# Tuning a nanobody against a MerR family regulator

The target was a MerR family transcriptional regulator from Nocardiaceae, possibly just one domain of it. The site comprised two helical stretches and their neighbouring loops.

Target sequence: MAQVALCGSSVVAERFGVSRETVRRWALTGVLVPVVTTPGGHRRYSVADVDALASREDSSHESGDLGC

Starting nanobody: QVQLQESGGGLVQPGGSLRLSCAASGLISSIIAMSWYRQAPGKERELVATTNYVVDKTQYADSVKGRFTISRDNAKNTVSLQMNSLKPEDTAVYYCNLVQRRGGEYVHYWGQGTQVTVSS

Backbone model:
Amino acid sequence: MAQVALCGSSVVAERFGVSRETVRRWALTGVLVPVVTTPGGHRRYSVADVDALASREDSSHESGDLGC
Amino acid sequence: QVQLQESGGGLVQPGGSLRLSCAASGLISSIIAMSWYRQAPGKERELVATTNYVVDKTQYADSVKGRFTISRDNAKNTVSLQMNSLKPEDTAVYYCNLVQRRGGEYVHYWGQGTQVTVSS
């Protein structure tokens, strides 16, 4: 059985230093796609997806190694 | 500045199909996602479909799953929405949205919308 490491909105919020409401807005606008919503209504996110989005924080550097 | 141009809307009978396209142009660098939203008269705008560029995942509203398919052409910065088995309740203005990372923020860009009308 394939395994996907999952985390909840609080873990994502702590990871990025944002509110859980910001994480909710990311889910509702496509910035971070939830893997599943539990019967209690809680969204779960792939840790790999969260890591990928976090890596984009570093790529927001507007200048650099690509040169002009 | 990013500009989005939707096309492909129109009038179609129930059970019919339409294909919407959205072409993005301008200062495009770090796309996070492209999405389709819709808004029917008197209702709130709702997410219909999204394609995430960071992890190559798609998301659909429950009401359109199995009927609508989002696809993209990265070479042209174009996203399409294939709409099959259309119902009167799909009648709405459909908006394209692009979100990209600019200066440490997620910035959303919207098109002008294209009307889809499903009626006999």
């Amino acid at each position: 059985m394939a395994q996907v490491a999952l985390c909840g909105s609080s873990v994502v919020a702590e990871r990025f230093g944002v509110s859980r409401e910001t994480v909710r807005r990311w889910a509702l606008t496509g910035v971070l796609v939830p893997v599943v919503t539990t019967p209690g209504g809680h969204r779960r996110y792939s840790v790999a997806d969260v890591d990928a989005l976090a890596s984009r924080e570093d790529s927001s550097h507007e200048s650099g190694d690509l040169g002009c | 500045q990013v500009q989005l141009q939707e096309s492909g809307g129109g009038l179609v009978q129930p059970g019919g199909s339409l294909r919407l396209s959205c072409a993005a142009s301008g200062l495009i660098s770090s796309i996070i996602a492209m999405s389709w939203y819709r808004q029917a008269p008197g209702k709130e705008r709702e997410l219909v479909a999204t394609t995430n560029y960071v992890v190559d995942k798609t998301q659909y509203a429950d009401s359109v799953k199995g009927r609508f398919t989002i696809s993209r052409d990265n070479a042209k910065n174009t996203v399409s929405l294939q709409m099959n088995s259309l119902k009167p309740e799909d009648t709405a203005v459909y908006y394209c949205n692009l979100v990209q990372r600019r200066g440490g923020e997620y910035v959303h860009y919207w098109g002008q919308g294209t009307q889809v009308t499903v009626s006999s």

Numbering runs sequentially along each chain, without an antibody scheme. Every structure and outcome here was computed, with interfaces scored by a predictive model and nothing confirmed experimentally. Each trial made substitutions in the best nanobody so far, the parent, and was compared with it.

## Trial 1

Val55Pro, in CDR2, ranked worse. Valine had rested against the target's Asp49, but the variant could not be placed reliably. Proline removes a backbone NH and restricts the loop, which may have been the cost.

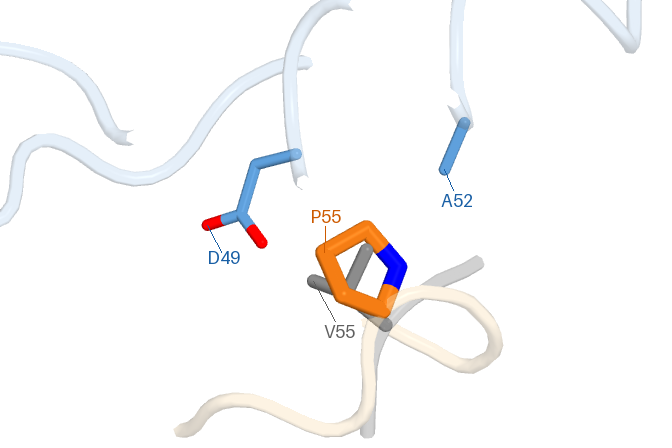
Val55Pro overlaid on the parent's pose near target Asp49 and Ala52, with the old side chain gray, the new one orange and target residues blue. These views use one predicted model apiece and draw its polar contacts as dashes; some don't hold up in repeat predictions, and the text doesn't count them.

## Trial 2

Val55His with Val99Phe was far inferior by the score. The valines had touched target Asp49 and Val31, respectively. Two bulky rings might have crowded the interface, but the pose was too uncertain to tell.

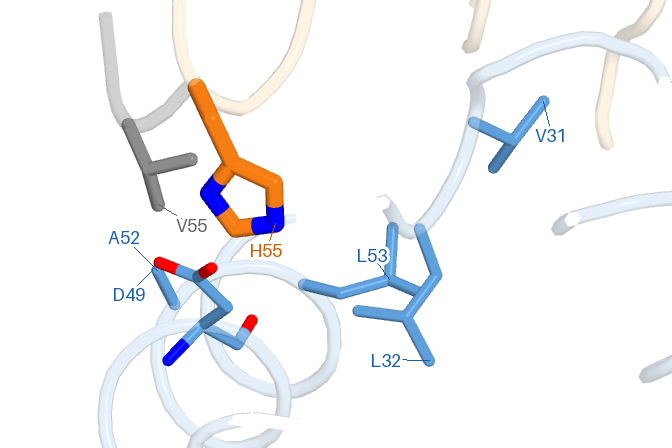
Val55His with target Val31, Leu32, Asp49, Ala52 and Leu53.

## Trial 3

Arg101Lys and His108Gly, both in CDR3, were together expected to hurt. Arg101 had formed a salt bridge with target Glu57, and His108 had leaned on target Thr29. Lysine keeps the charge, whereas glycine leaves no side chain to pack. No dependable pose emerged.

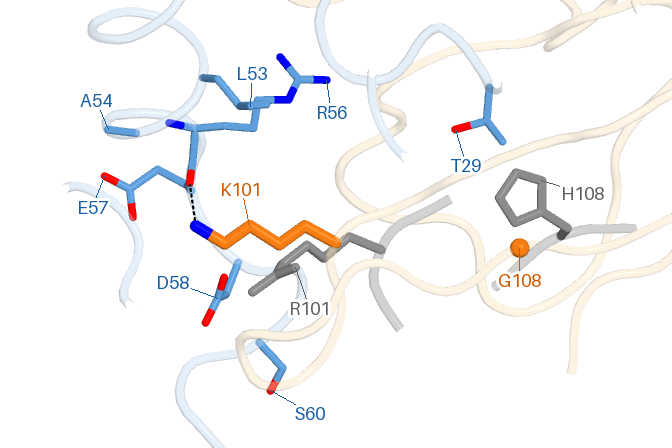
Arg101Lys and His108Gly with target Thr29, Arg56, Glu57 and Asp58.

## Trial 4

His108Asp ranked far worse, leaving the binding mode unresolved. A short, charged carboxylate was probably a poor replacement for the ring that had covered target Thr29.

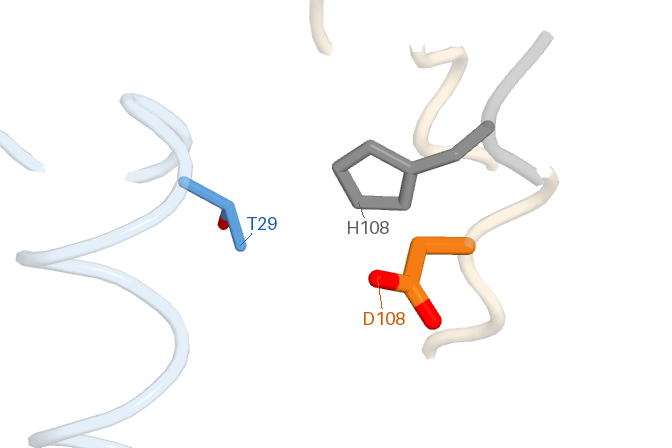
His108Asp beside target Thr29.

## Trial 5

Val55Thr plus Tyr106Asn was expected to hurt badly. Val55 had met target Asp49, while Tyr106 in CDR3 had lain against target Trp26 and Val31. Asparagine offers little to such hydrophobic partners, but with two changes and no trustworthy pose, that remained a guess.

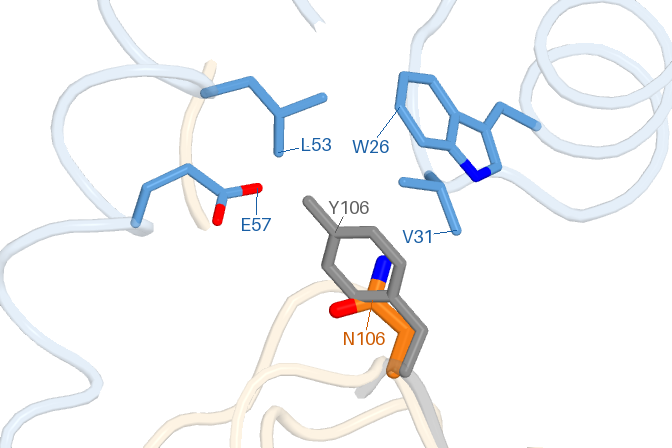
Tyr106Asn overlaid on the parent's pose near target Trp26, Val31 and Leu53.

## Trial 6

Arg101Lys with Gly103Arg was superior by the score and became the parent. Position 101 traded its salt bridge with target Glu57 for one with Asp58, and hydrogen-bonded to target Arg56 and Ser59. Gly103 had made no lasting contact, whereas Arg103 bonded through its backbone to target Asp58, as did Gly104.

The nanobody's Ser29 and Ser30 also reached target Ser59, though Val99 left target Val31. CDR3 seemed to have settled along this acidic loop, but neither substitution could be credited alone.

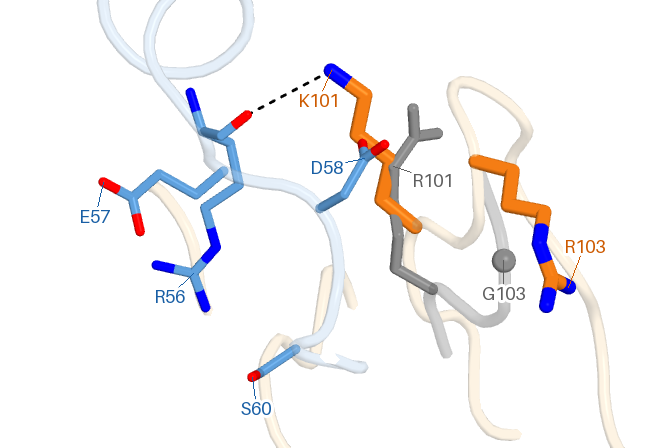
Arg101Lys and Gly103Arg with target Arg56, Glu57, Asp58 and Ser60.

## Trial 7

Lys57Arg with Tyr106Phe ranked about level, so the parent stayed. In CDR2, arginine kept lysine's salt bridge to target Asp49 and added contact with Val33. Phenylalanine touched target Trp26, Val31 and Leu53 just as tyrosine had, suggesting that the hydroxyl was dispensable. Val99 regained target Val31.

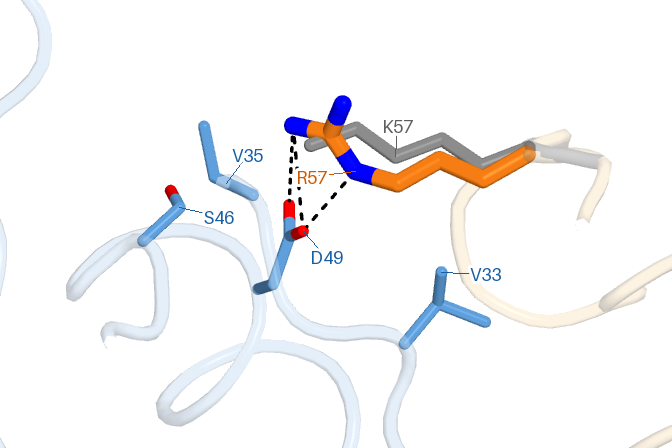
Lys57Arg with target Val33, Val35, Ser46 and Asp49.

## Trial 8

Tyr53Val with Lys57Arg was far inferior by the score and gave no reliable pose. Tyr53 had only grazed target Arg56, while Lys57 had paired with target Asp49. Since Arg57 appeared in the level result of trial 7, suspicion fell on losing the tyrosine, which perhaps supported CDR2's shape.

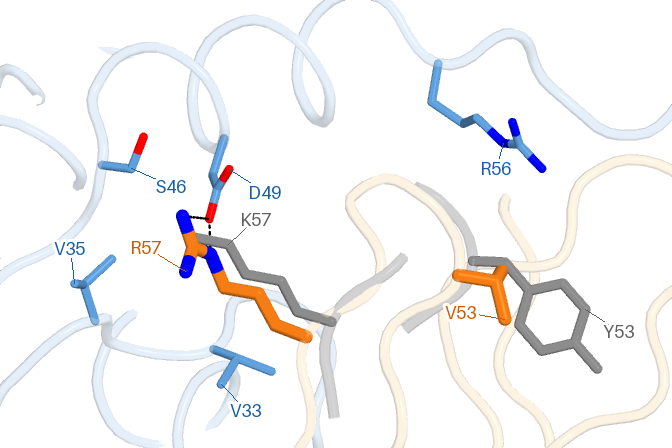
Lys57Arg and Tyr53Val with target Val33, Asp49 and Arg56.

## Trial 9

Val54Ile with Arg102Ile ranked worse. Ile54 met the same target residues as valine: Ala52, Leu53 and Arg56. Arg102 had hydrogen-bonded to target His61, whereas Ile102 merely brushed Asp58. The lost bond was a plausible cause, though extra bulk at 54 could have contributed.

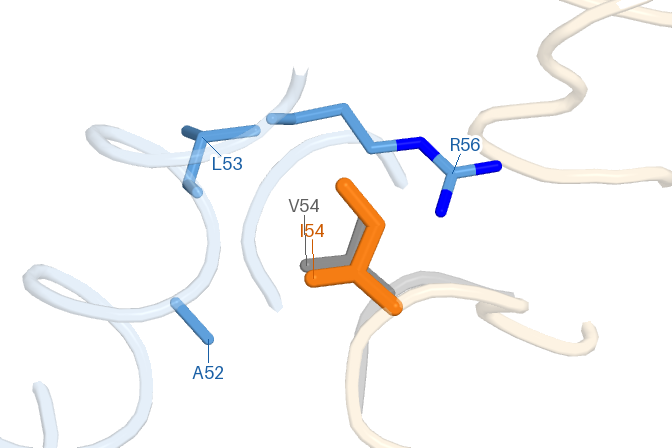
Val54Ile against target Ala52, Leu53 and Arg56.

## Trial 10

Tyr106Ile was expected to help and was carried forward. Isoleucine kept the contacts with target Trp26, Val31 and Leu53, so a wholly nonpolar side chain apparently suited this patch.

Other contacts moved too, obscuring the source of the gain. The nanobody's Ser30 settled against target Arg56 and Glu57, and Val55 reached target Val33. Meanwhile, Ser29 and Ser30 lost hydrogen bonds to target Ser59, and Ile32 left target Arg56.

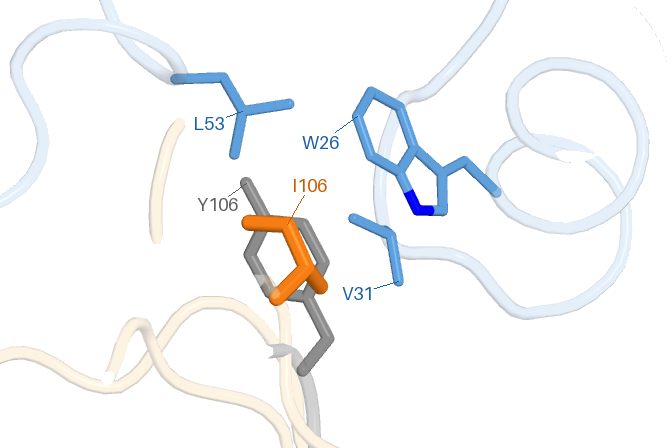
Tyr106Ile against target Trp26, Val31 and Leu53.

## Trial 11

Leu27Ala with Thr50Leu ranked far worse, with no credible placement. Leu27 in CDR1 had only skimmed target Ser59, and Thr50 in CDR2 had skimmed target Thr29 and Gly30. Such light contacts did not explain the drop, although leucine may have been too large at 50.

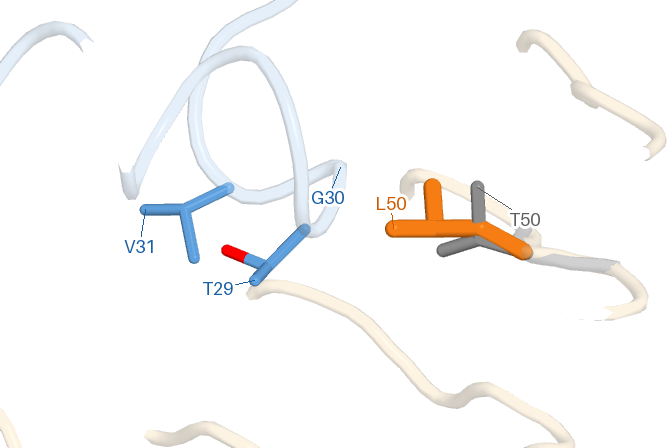
Thr50Leu overlaid on the parent's pose near target Thr29, Gly30 and Val31.

## Trial 12

Ser29Asp with Val54Leu was expected to hurt severely, and its pose was uncertain. Ser29 had hydrogen-bonded to the backbone of target Glu57 and Ser59, so aspartate would bring negative charge to an already acidic loop. Leucine might also have overfilled valine's place against target Ala52 and Arg56.

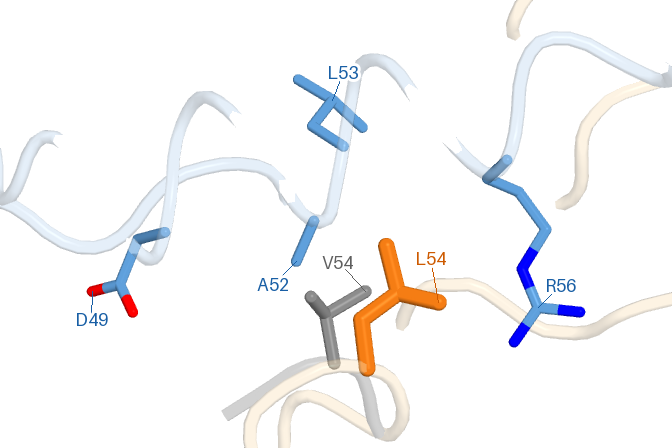
Val54Leu with target Asp49, Ala52, Leu53 and Arg56.

## Trial 13

Ile28Ser with Gly104Phe was far inferior by the score. Ile28 had scarcely reached target Glu62, while Gly104's backbone had bonded to target Asp58. That bond may have needed glycine's flexibility, but no convincing pose was available to check.

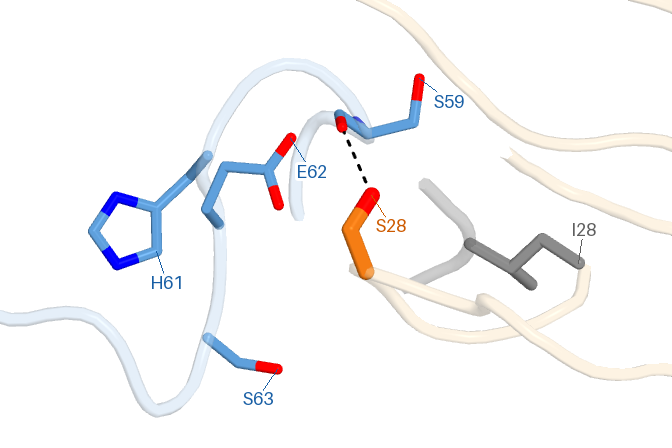
Ile28Ser with target Ser59, His61, Glu62 and Ser63.

## Trial 14

Val99Phe, this time alone, ranked worse. The ring kept valine's contact with target Val31 and added Thr29, whose backbone gained a hydrogen bond from the nanobody's Thr50. However, His108 lost its hold on that threonine, so the larger side chain seemingly displaced a useful neighbour.

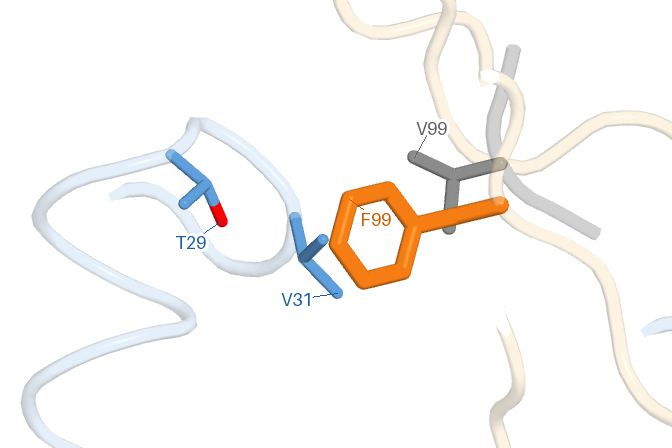
Val99Phe beside target Thr29 and Val31.

## Trial 15

Val55Ser with Lys57Arg was superior by the score, giving a new parent. Serine stayed against target Asp49 but gave up valine's contact with Val33. Lys57 had by now only grazed target Val33, whereas arginine packed against it and formed a salt bridge with Asp49.

The nanobody's Thr50 and Gln59 gained contacts with target Gly30 and Val33, respectively, while Lys101 lost its bond to target Ala54 and its packing on Arg56. The smaller serine may have made room for arginine, though it was never tested alone.

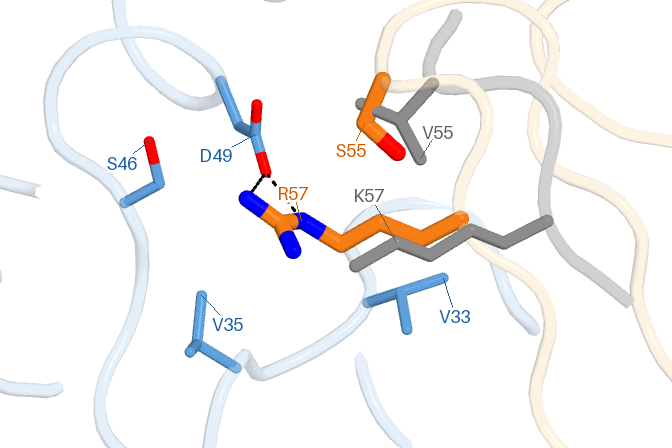
Lys57Arg and Val55Ser with target Val33, Val35, Ser46 and Asp49.

## Trial 16

Ser29Asn with Arg103Pro ranked far worse. Ser29 had touched target Ser59, and Arg103 had made a backbone hydrogen bond to target Asp58 and a salt bridge with Asp65. Neither replacement held a stable contact, plausibly in part because proline lacks both charge and a backbone NH. The pose shifted, and Ser30, Ile32 and Lys101 each lost a target contact.

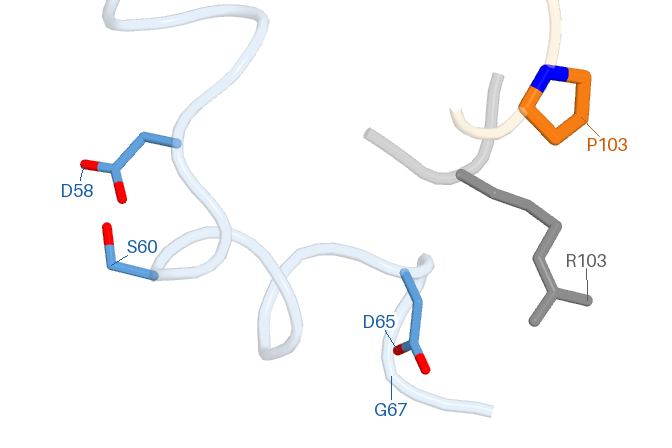
Arg103Pro with target Asp58, Ser60, Asp65 and Gly67.

## Trial 17

Ile106Phe was expected to help and was kept. In this parent, isoleucine reached only target Trp26 and Val31, and the longer phenylalanine also spanned Leu53. Lys101 regained its packing on target Arg56 as Ser30 lost its own. Fuller coverage of the hydrophobic patch probably helped, though trial 7 suggested that phenylalanine's value depended on the residues around it.

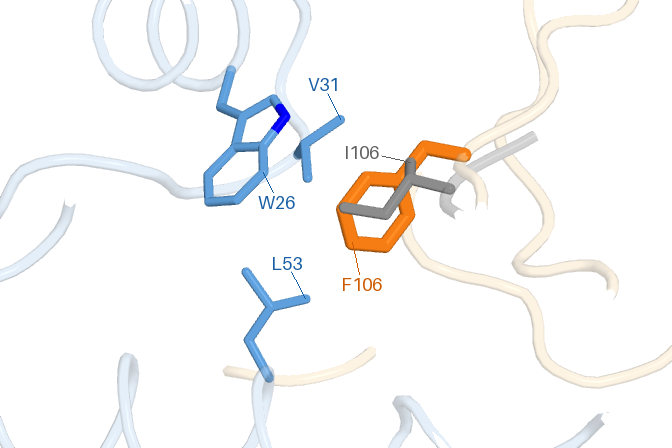
Ile106Phe against target Trp26, Val31 and Leu53.

## What this target wants

The best design came from trial 17. It carried Val55Ser, Lys57Arg, Arg101Lys, Gly103Arg and Tyr106Phe, and ranked far better than the start, with a confidently predicted interface.

Final nanobody: QVQLQESGGGLVQPGGSLRLSCAASGLISSIIAMSWYRQAPGKERELVATTNYVSDRTQYADSVKGRFTISRDNAKNTVSLQMNSLKPEDTAVYYCNLVQKRRGEFVHYWGQGTQVTVSS

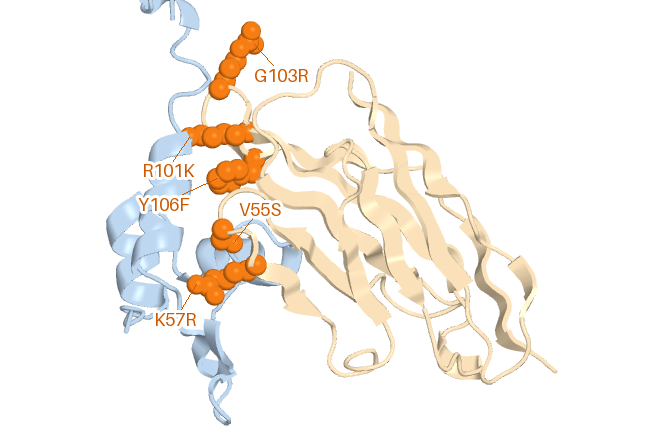
The whole final complex, with the target pale blue, the nanobody pale orange and side chains that differ from the start as orange spheres.

The predictions favored nonpolar cover for the target's Trp26, Val31 and Leu53, supplied by Phe106 with support from Ile32. In CDR2, they favored a compact Val54 against the target's helix, and small Ser55 paired with Arg57 at target Asp49. The nanobody's Asn52 bonded to the backbone of target Gly30 and Val31 and, with Gln59, flanked Val33.

Lys101 and Arg103 were favored as a pair near the target's acidic loop, although their firm contacts in the final model were just those of Lys101 with target Arg56, which Ile31 also engaged. His108 was worth keeping against target Thr29.

Taken singly, proline at 55, phenylalanine at 99 and aspartate at 108 were expected to hurt. Evidence from paired substitutions also argued, less firmly, against enlarging positions 50, 54 or 104, removing the CDR3 arginines at 102 and 103, or replacing Tyr53 and the CDR1 residues 27 to 29.